The site on this Uma2 family endonuclease from Bacillales poses a problem of mixed chemistry. Its strands, helices and loops set acidic side chains, arginines and histidines among hydrophobic patches, so a binder has to cover nonpolar surface without leaving buried polar groups unpaired.

Target sequence: MPQEYTNGLSSYADYLQWDEDVRCEAFDGVIVNMTPSPTPGHQEIQLELSVEFGAFLRGKACKFFTAPLDVCLFATSETSNEEINNWVQPDLMIVCDPKKIDEKRIIGAPDLVIEILSPATARTDRLTKYNKYEEAGVKEYWIVDPHHETVEVFVLQDQSFERADVFTKSDAVKVSLFPDFEVQLNKIFP

Starting 64-residue minibinder: MKIELTPEDIESIRLVLDGPAFAIARFRRNGSSDEDIRSFERYGEKYVAAVLAAAAAEQAREAQ

Predicted structure:
Amino acid sequence: MPQEYTNGLSSYADYLQWDEDVRCEAFDGVIVNMTPSPTPGHQEIQLELSVEFGAFLRGKACKFFTAPLDVCLFATSETSNEEINNWVQPDLMIVCDPKKIDEKRIIGAPDLVIEILSPATARTDRLTKYNKYEEAGVKEYWIVDPHHETVEVFVLQDQSFERADVFTKSDAVKVSLFPDFEVQLNKIFP
Amino acid sequence: MKIELTPEDIESIRLVLDGPAFAIARFRRNGSSDEDIRSFERYGEKYVAAVLAAAAAEQAREAQ
């Protein structure tokens, strides 16, 4: 197990040396074990969101990615792997700065992040990741709740996620990152 | 029929209410306007309403 190897704290350099079937995330060097397999409901919502964003972004400069893909939130091109203590694998993300797209990972904050809740991840997504994405400068953060069929949208304003709203199945969500794009939530929650 | 909240419903509400409370305190320390703070408070109220509506709809389906 990663914590047994790390004496309690780990870097991304340590993580890269582990031969594990299960991927993990880390916050300030603390490894968080993740359930690797989402439910069918989680996968269906991920697919429908991918269709909507993928169709819109086809041929545009911003790139759309889904998990699994490591994001080293606070890293730059000059940050060594030993200095990286925070990495995540967002369910979906948009990266508009090609300098952040490395061969095997994303370096720095994506422009938009989407997390789809599960019982195992809900506390992390609402507390830990909310704070980390805000600190890293993620411009727009979506929390998608399959159970209540809601999408909470947080938009970075003056370095904080002060601009927040919640949308339900009957709503369309205007994507702040792209003024000419909205997502009809009845396509996401069947 | 009365609306019953599941433990999952209650935990979701608790997490959203706790998160906004901590965020609002930070926003005030950082000098955010009263208007921006009130806007964020309305988000929390809307979320609770959405959970209650979802619970009501589920119970209505089960009663049929």

All structures and outcomes here are computed, and none is measured. Each mutant is built on and compared with the incumbent, the best design so far. Residues cited with numbers above 100 belong to the target, and the rest to the binder.

Our model suggests that p.Val16Thr/p.Tyr43Ile greatly hinders recognition of the target. In the starting design, Val16 on helix 1 rests against target Arg126, while Tyr43 on helix 2 hydrogen-bonds to Glu152 and covers Phe154, Ala164, Asp165 and Val166. The mutant has no reliable bound arrangement. Losing the tyrosine ring and hydroxyl is a plausible cause, but the two mutations are not separated. Neither is kept.

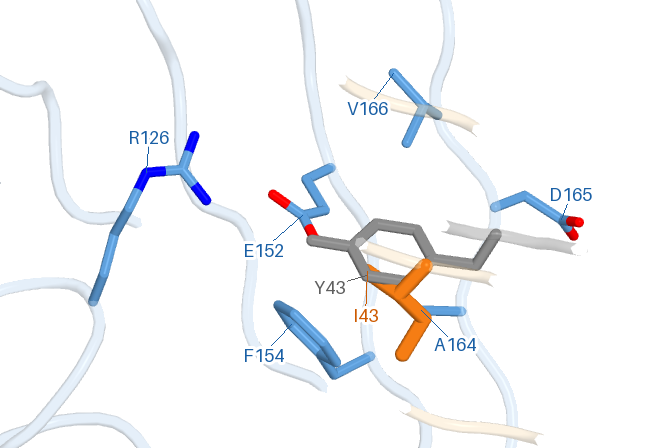
Close-up of p.Tyr43Ile, with the old side chain gray, the new one orange, and target residues including Glu152, Phe154 and Val166 blue. Throughout, dashed lines are the polar contacts of just the one model drawn; a bond that most other predictions lack is treated as absent in the text.

My guess from the modelling is that p.Asp36Ser/p.Ala54His strengthens binding substantially. On helix 2, Asp36 hydrogen-bonds to target Gln157 but sits near the like charge of Glu162; serine instead hydrogen-bonds to Glu162. Ala54 touches only His148, whereas His54 lies against both His147 and His148 and bonds to the His147 backbone. Relieved repulsion and fuller coverage of the loop may both contribute. This mutant becomes the incumbent.

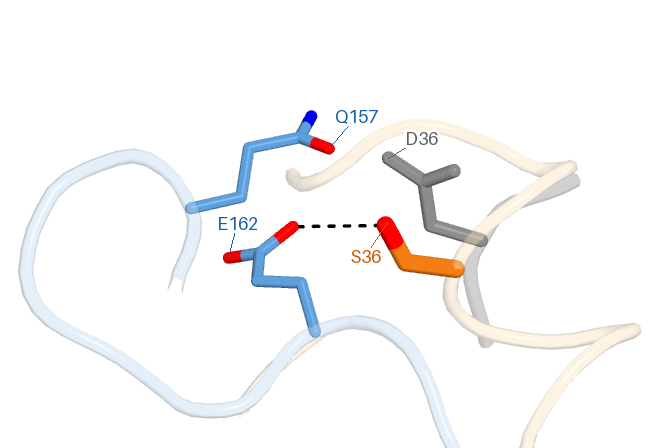
The p.Asp36Ser site with target Gln157 and Glu162.

The predicted effect of p.Lys46Tyr on target engagement is a sharp reduction. Lys46 on helix 2 forms a salt bridge with target Asp165, leans on Val166 and hydrogen-bonds to its backbone. With tyrosine, the binder cannot be placed with confidence, which suggests that a neutral ring is a poor substitute for a flexible cation here. Lys46 stays.

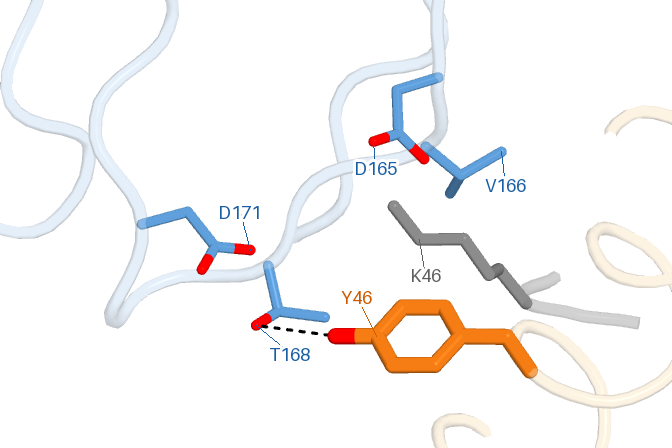
The p.Lys46Tyr site with target Asp165, Val166, Thr168 and Asp171.

When introduced into this binder, p.Glu8Tyr/p.Asn30Lys is predicted to improve binding. Neither original helix 1 residue has a lasting target contact. Tyr8 now hydrogen-bonds to target Asp145 and lies against His147 and His148, while Lys30 bonds to Ser160 and pairs with Glu162. Each offers an acidic group a suitable partner, so either could account for the gain. Both are carried forward.

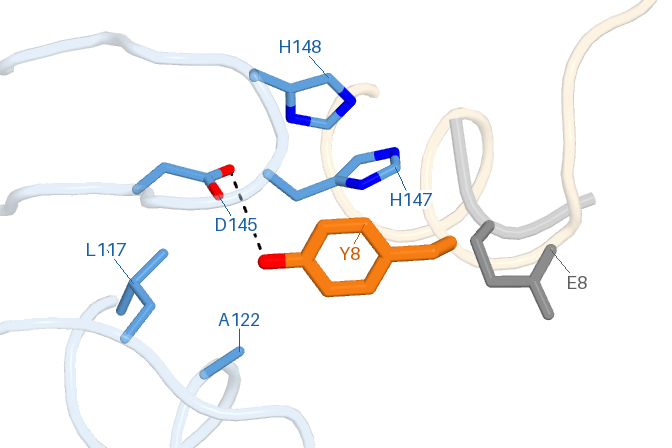
The p.Glu8Tyr site with target residues including Asp145, His147 and His148.

Flagging p.Ser32Ala/p.Tyr47Gly: predicted to be much looser than the incumbent. Ser32, in the binder's loop, hydrogen-bonds to target Glu162. Tyr47 on helix 2 bonds to Arg126 and covers Glu152 and Val166. The mutant yields no dependable complex. Both hydroxyls and a ring are gone, and glycine may also destabilize the helix. The incumbent stands.

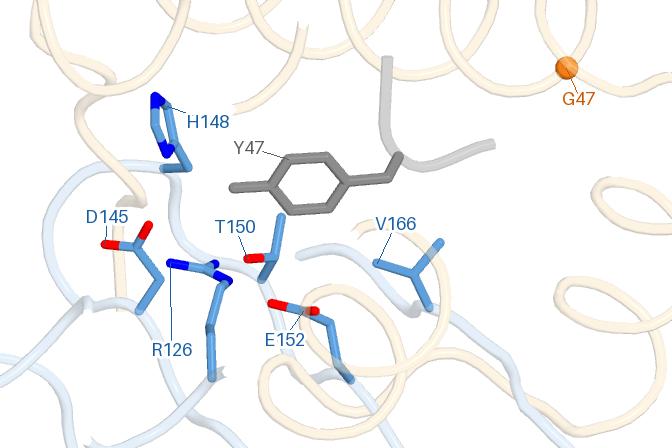
The p.Tyr47Gly site, laid onto the earlier design's pose, with target residues including Arg126, Glu152 and Val166.

Our model suggests that p.Glu35Asp/p.Phe40Leu has little effect on recognition. Neither acid at position 35 on helix 2 holds a target contact. Phe40 spreads across target Phe154 and the strand from Phe161 to Ala164, whereas leucine only grazes that strand. New contacts elsewhere may compensate: binder Phe27 meets Ser160 and Phe161, and Lys30 bonds to the Asp158 backbone. The pair is not adopted.

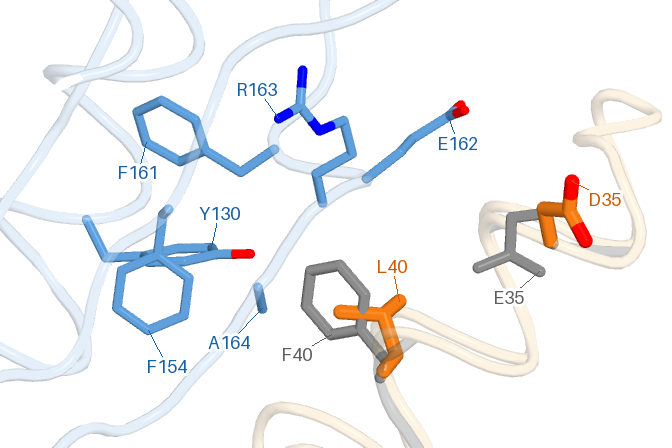
The p.Glu35Asp/p.Phe40Leu sites with target residues including Phe154, Phe161, Glu162 and Ala164.

For p.Ser33Asp/p.Ser39Asp, computed engagement is comparable to the incumbent's. Loop residue 33 goes from no stable contact to brushing target Arg163. On helix 2, residue 39 trades a hydrogen bond to the Ala164 backbone for a salt bridge with Arg163, which binder Glu35 now also engages. The exchange appears to be even, and both serines stay.

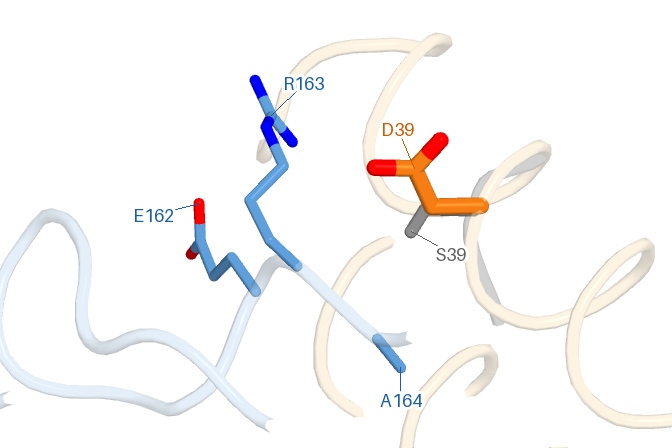
The p.Ser39Asp site with target Glu162, Arg163 and Ala164.

Placed in the incumbent, p.Arg26Leu has essentially no effect on predicted binding. Arg26 on helix 1 forms a salt bridge with target Glu134, and leucine finds no consistent partner. Binder Arg14 also comes near the like charge of Arg123. The lost bridge seems to be worth little, as is common for ion pairs exposed to water. Arg26 is retained.

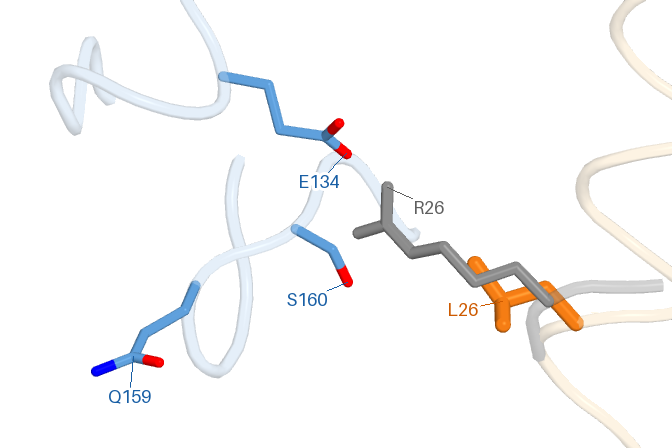
The p.Arg26Leu site with target Glu134, Gln159 and Ser160.

Flagging p.Tyr47Trp: probably looser than the incumbent, according to the model. Tryptophan still covers target Glu152 and Val166 and also reaches His148, but its hydrogen bond goes to Glu152 instead of Arg126. A tyrosine hydroxyl can accept a bond from arginine, whereas the indole NH only donates, which may explain why the larger ring does not help. Tyr47 stays.

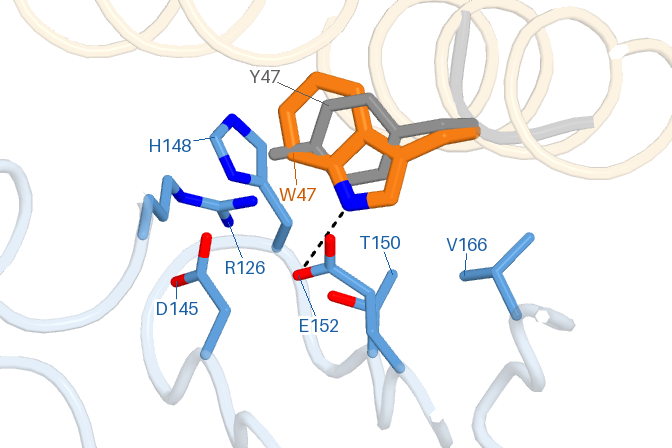
The p.Tyr47Trp site with target residues including Arg126, His148, Glu152 and Val166.

Our model suggests that p.Asp9Ser/p.Phe27Asn leaves recognition about the same. On helix 1, serine preserves the hydrogen bond from position 9 to target His148, while Asn27 gives up the phenylalanine's contact with Glu162. Binder Lys30 loses Ser160 and Glu162, and Val16 leaves Arg126, but Pro20 settles against Leu127, Tyr130 and Asn131, perhaps offsetting these losses. Neither mutation is kept.

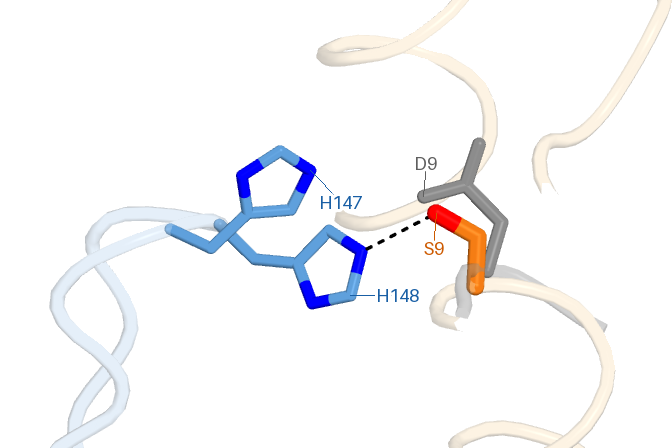
The p.Asp9Ser site with target His147 and His148.

My guess from the prediction is that p.Lys30Thr/p.Tyr43Asn weakens binding severely. Thr30 makes neither of the lysine's links to target Ser160 and Glu162. Asn43 still touches Asp165 and Val166 but loses Glu152, Phe154 and Ala164. Binder Tyr47 gains bonds to Asp145 and His148, while Tyr8 loses its bond to Asp145. Both new side chains look too short for the old partners, though their shares of the loss are unknown. The incumbent stands.

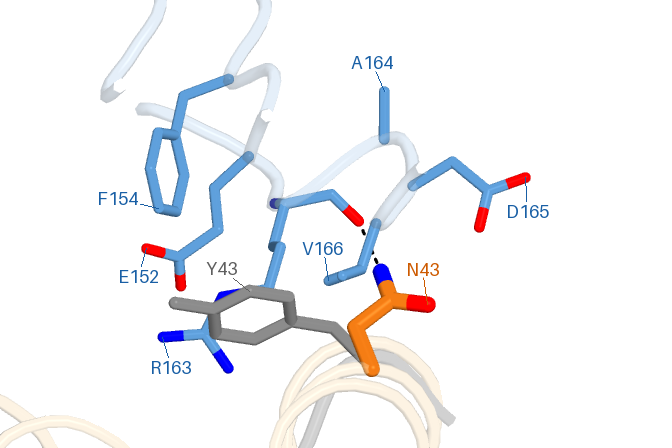
The p.Tyr43Asn site with target residues including Glu152, Phe154, Asp165 and Val166.

The modelled effect of p.Pro20Val on engagement is an improvement. Neither residue at this helix 1 position keeps a target contact, and binder Val16 loses its contact with Arg126, so the contacts do not explain the result. Replacing proline restores a backbone NH and might steady the helix. Val20 joins the incumbent.

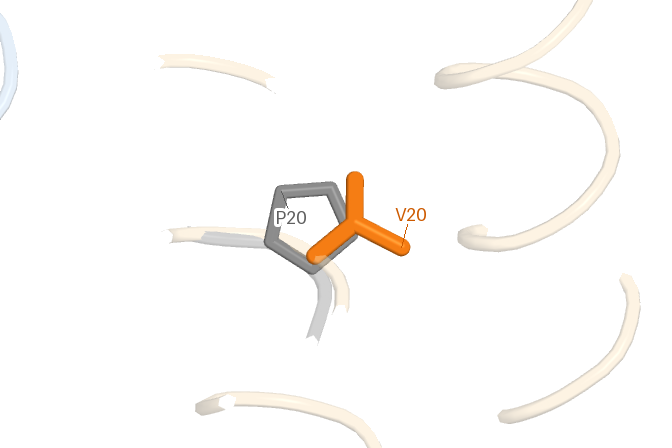
The p.Pro20Val site, with no target residue close enough to draw.

When introduced into this binder, p.Lys46Arg is expected to leave binding much as it is. Arginine keeps the salt bridge with target Asp165 but drops the contacts with Val166, and binder Ser36 and Ser39 lose Arg163. Taken with the tyrosine mutant, this suggests that positive charge is the main requirement at position 46. Lysine is retained.

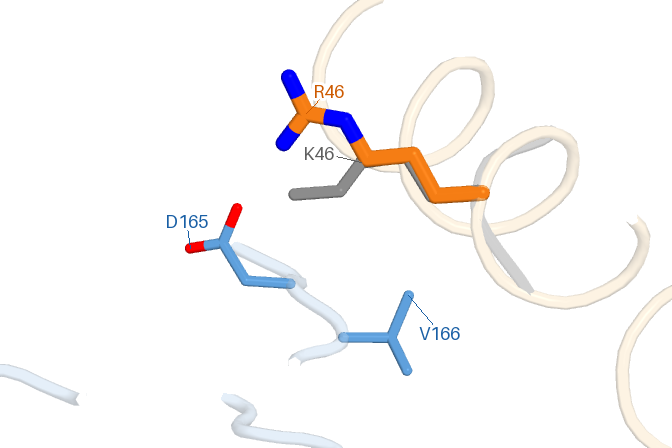
The p.Lys46Arg site with target Asp165 and Val166.

Flagging p.Lys30His/p.Ser39Pro: modelled as looser than the incumbent. His30 lacks the lysine's contacts with target Ser160 and Glu162. Ser39 touches Arg163 and bonds to the Ala164 backbone, whereas proline only skims Ala164 and may distort helix 2. Binder Ser32 and Ser36 also release Glu162, so the weakened polar network there is a likely contributor. Neither mutation is kept.

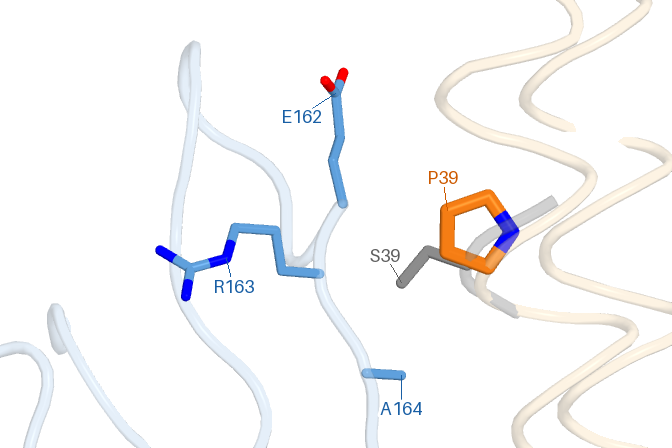
The p.Ser39Pro site with target Glu162, Arg163 and Ala164.

Our model suggests that p.Tyr8Glu/p.Tyr43Arg hinders recognition. Returning position 8 to glutamate removes its contacts with target Asp145, His147 and His148. Arg43 forms a salt bridge with Glu152 and still lies along Phe154, Ala164 and Val166, but it brings positive charge close to Arg126. Either the lost ring at 8 or the repulsion at 43 could be responsible. The incumbent stands.

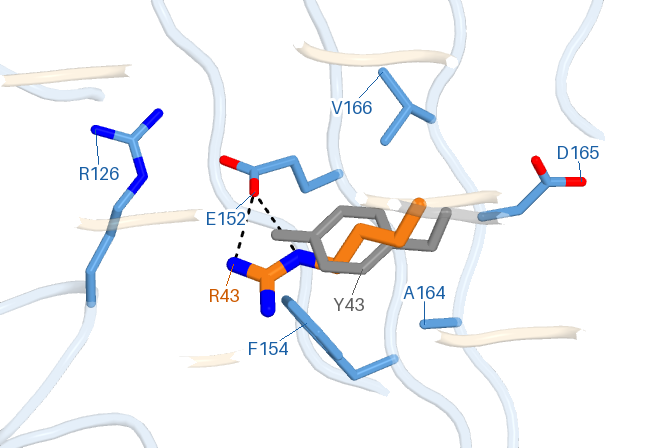
The p.Tyr43Arg site with target residues including Arg126, Glu152, Phe154 and Val166.

The best design of the series carries p.Glu8Tyr/p.Pro20Val/p.Asn30Lys/p.Asp36Ser/p.Ala54His. It ranks far above the start in predicted binding, and its interface is modelled with confidence.

Final sequence: MKIELTPYDIESIRLVLDGVAFAIARFRRKGSSDESIRSFERYGEKYVAAVLAHAAAEQAREAQ

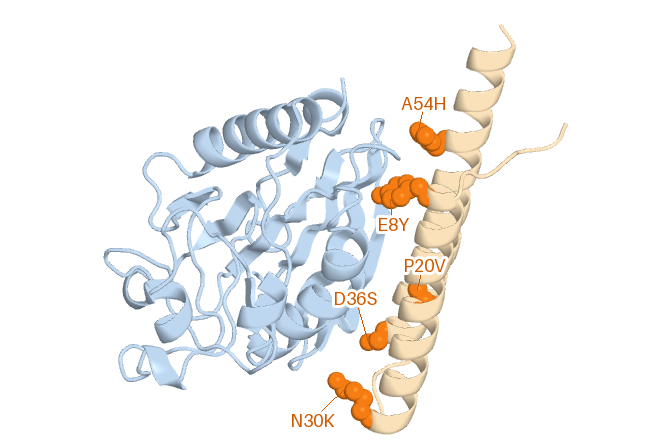
The final complex, with the target pale blue, the binder pale orange, and side chains that differ from the start as orange spheres.

The predictions favor a binder whose helix 2 lays tyrosines at 43 and 47 over target Glu152 and Val166, with hydrogen bonds to Glu152 and Arg126 respectively, and places lysine or arginine at 46 beside Asp165. Around target Glu162 they favor neutral or positive donors: Ser32, Ser36 and Lys30. At the target's His147 and His148 loop they favor polar rings, Tyr8 and His54. Of these positions, only 46 and 47 are tested singly, so the other preferences are inferred from paired mutations. Valine is also preferred to proline at 20, despite making no lasting contact.

The Arg26 salt bridge appears dispensable, and mutants with smaller residues at 27 or 40 hold level as other contacts shift. The predictions argue against tyrosine at 46 and tryptophan at 47. With less certainty about individual causes, they also disfavor an acid at 36, isoleucine, asparagine or arginine at 43, proline at 39 and glycine at 47.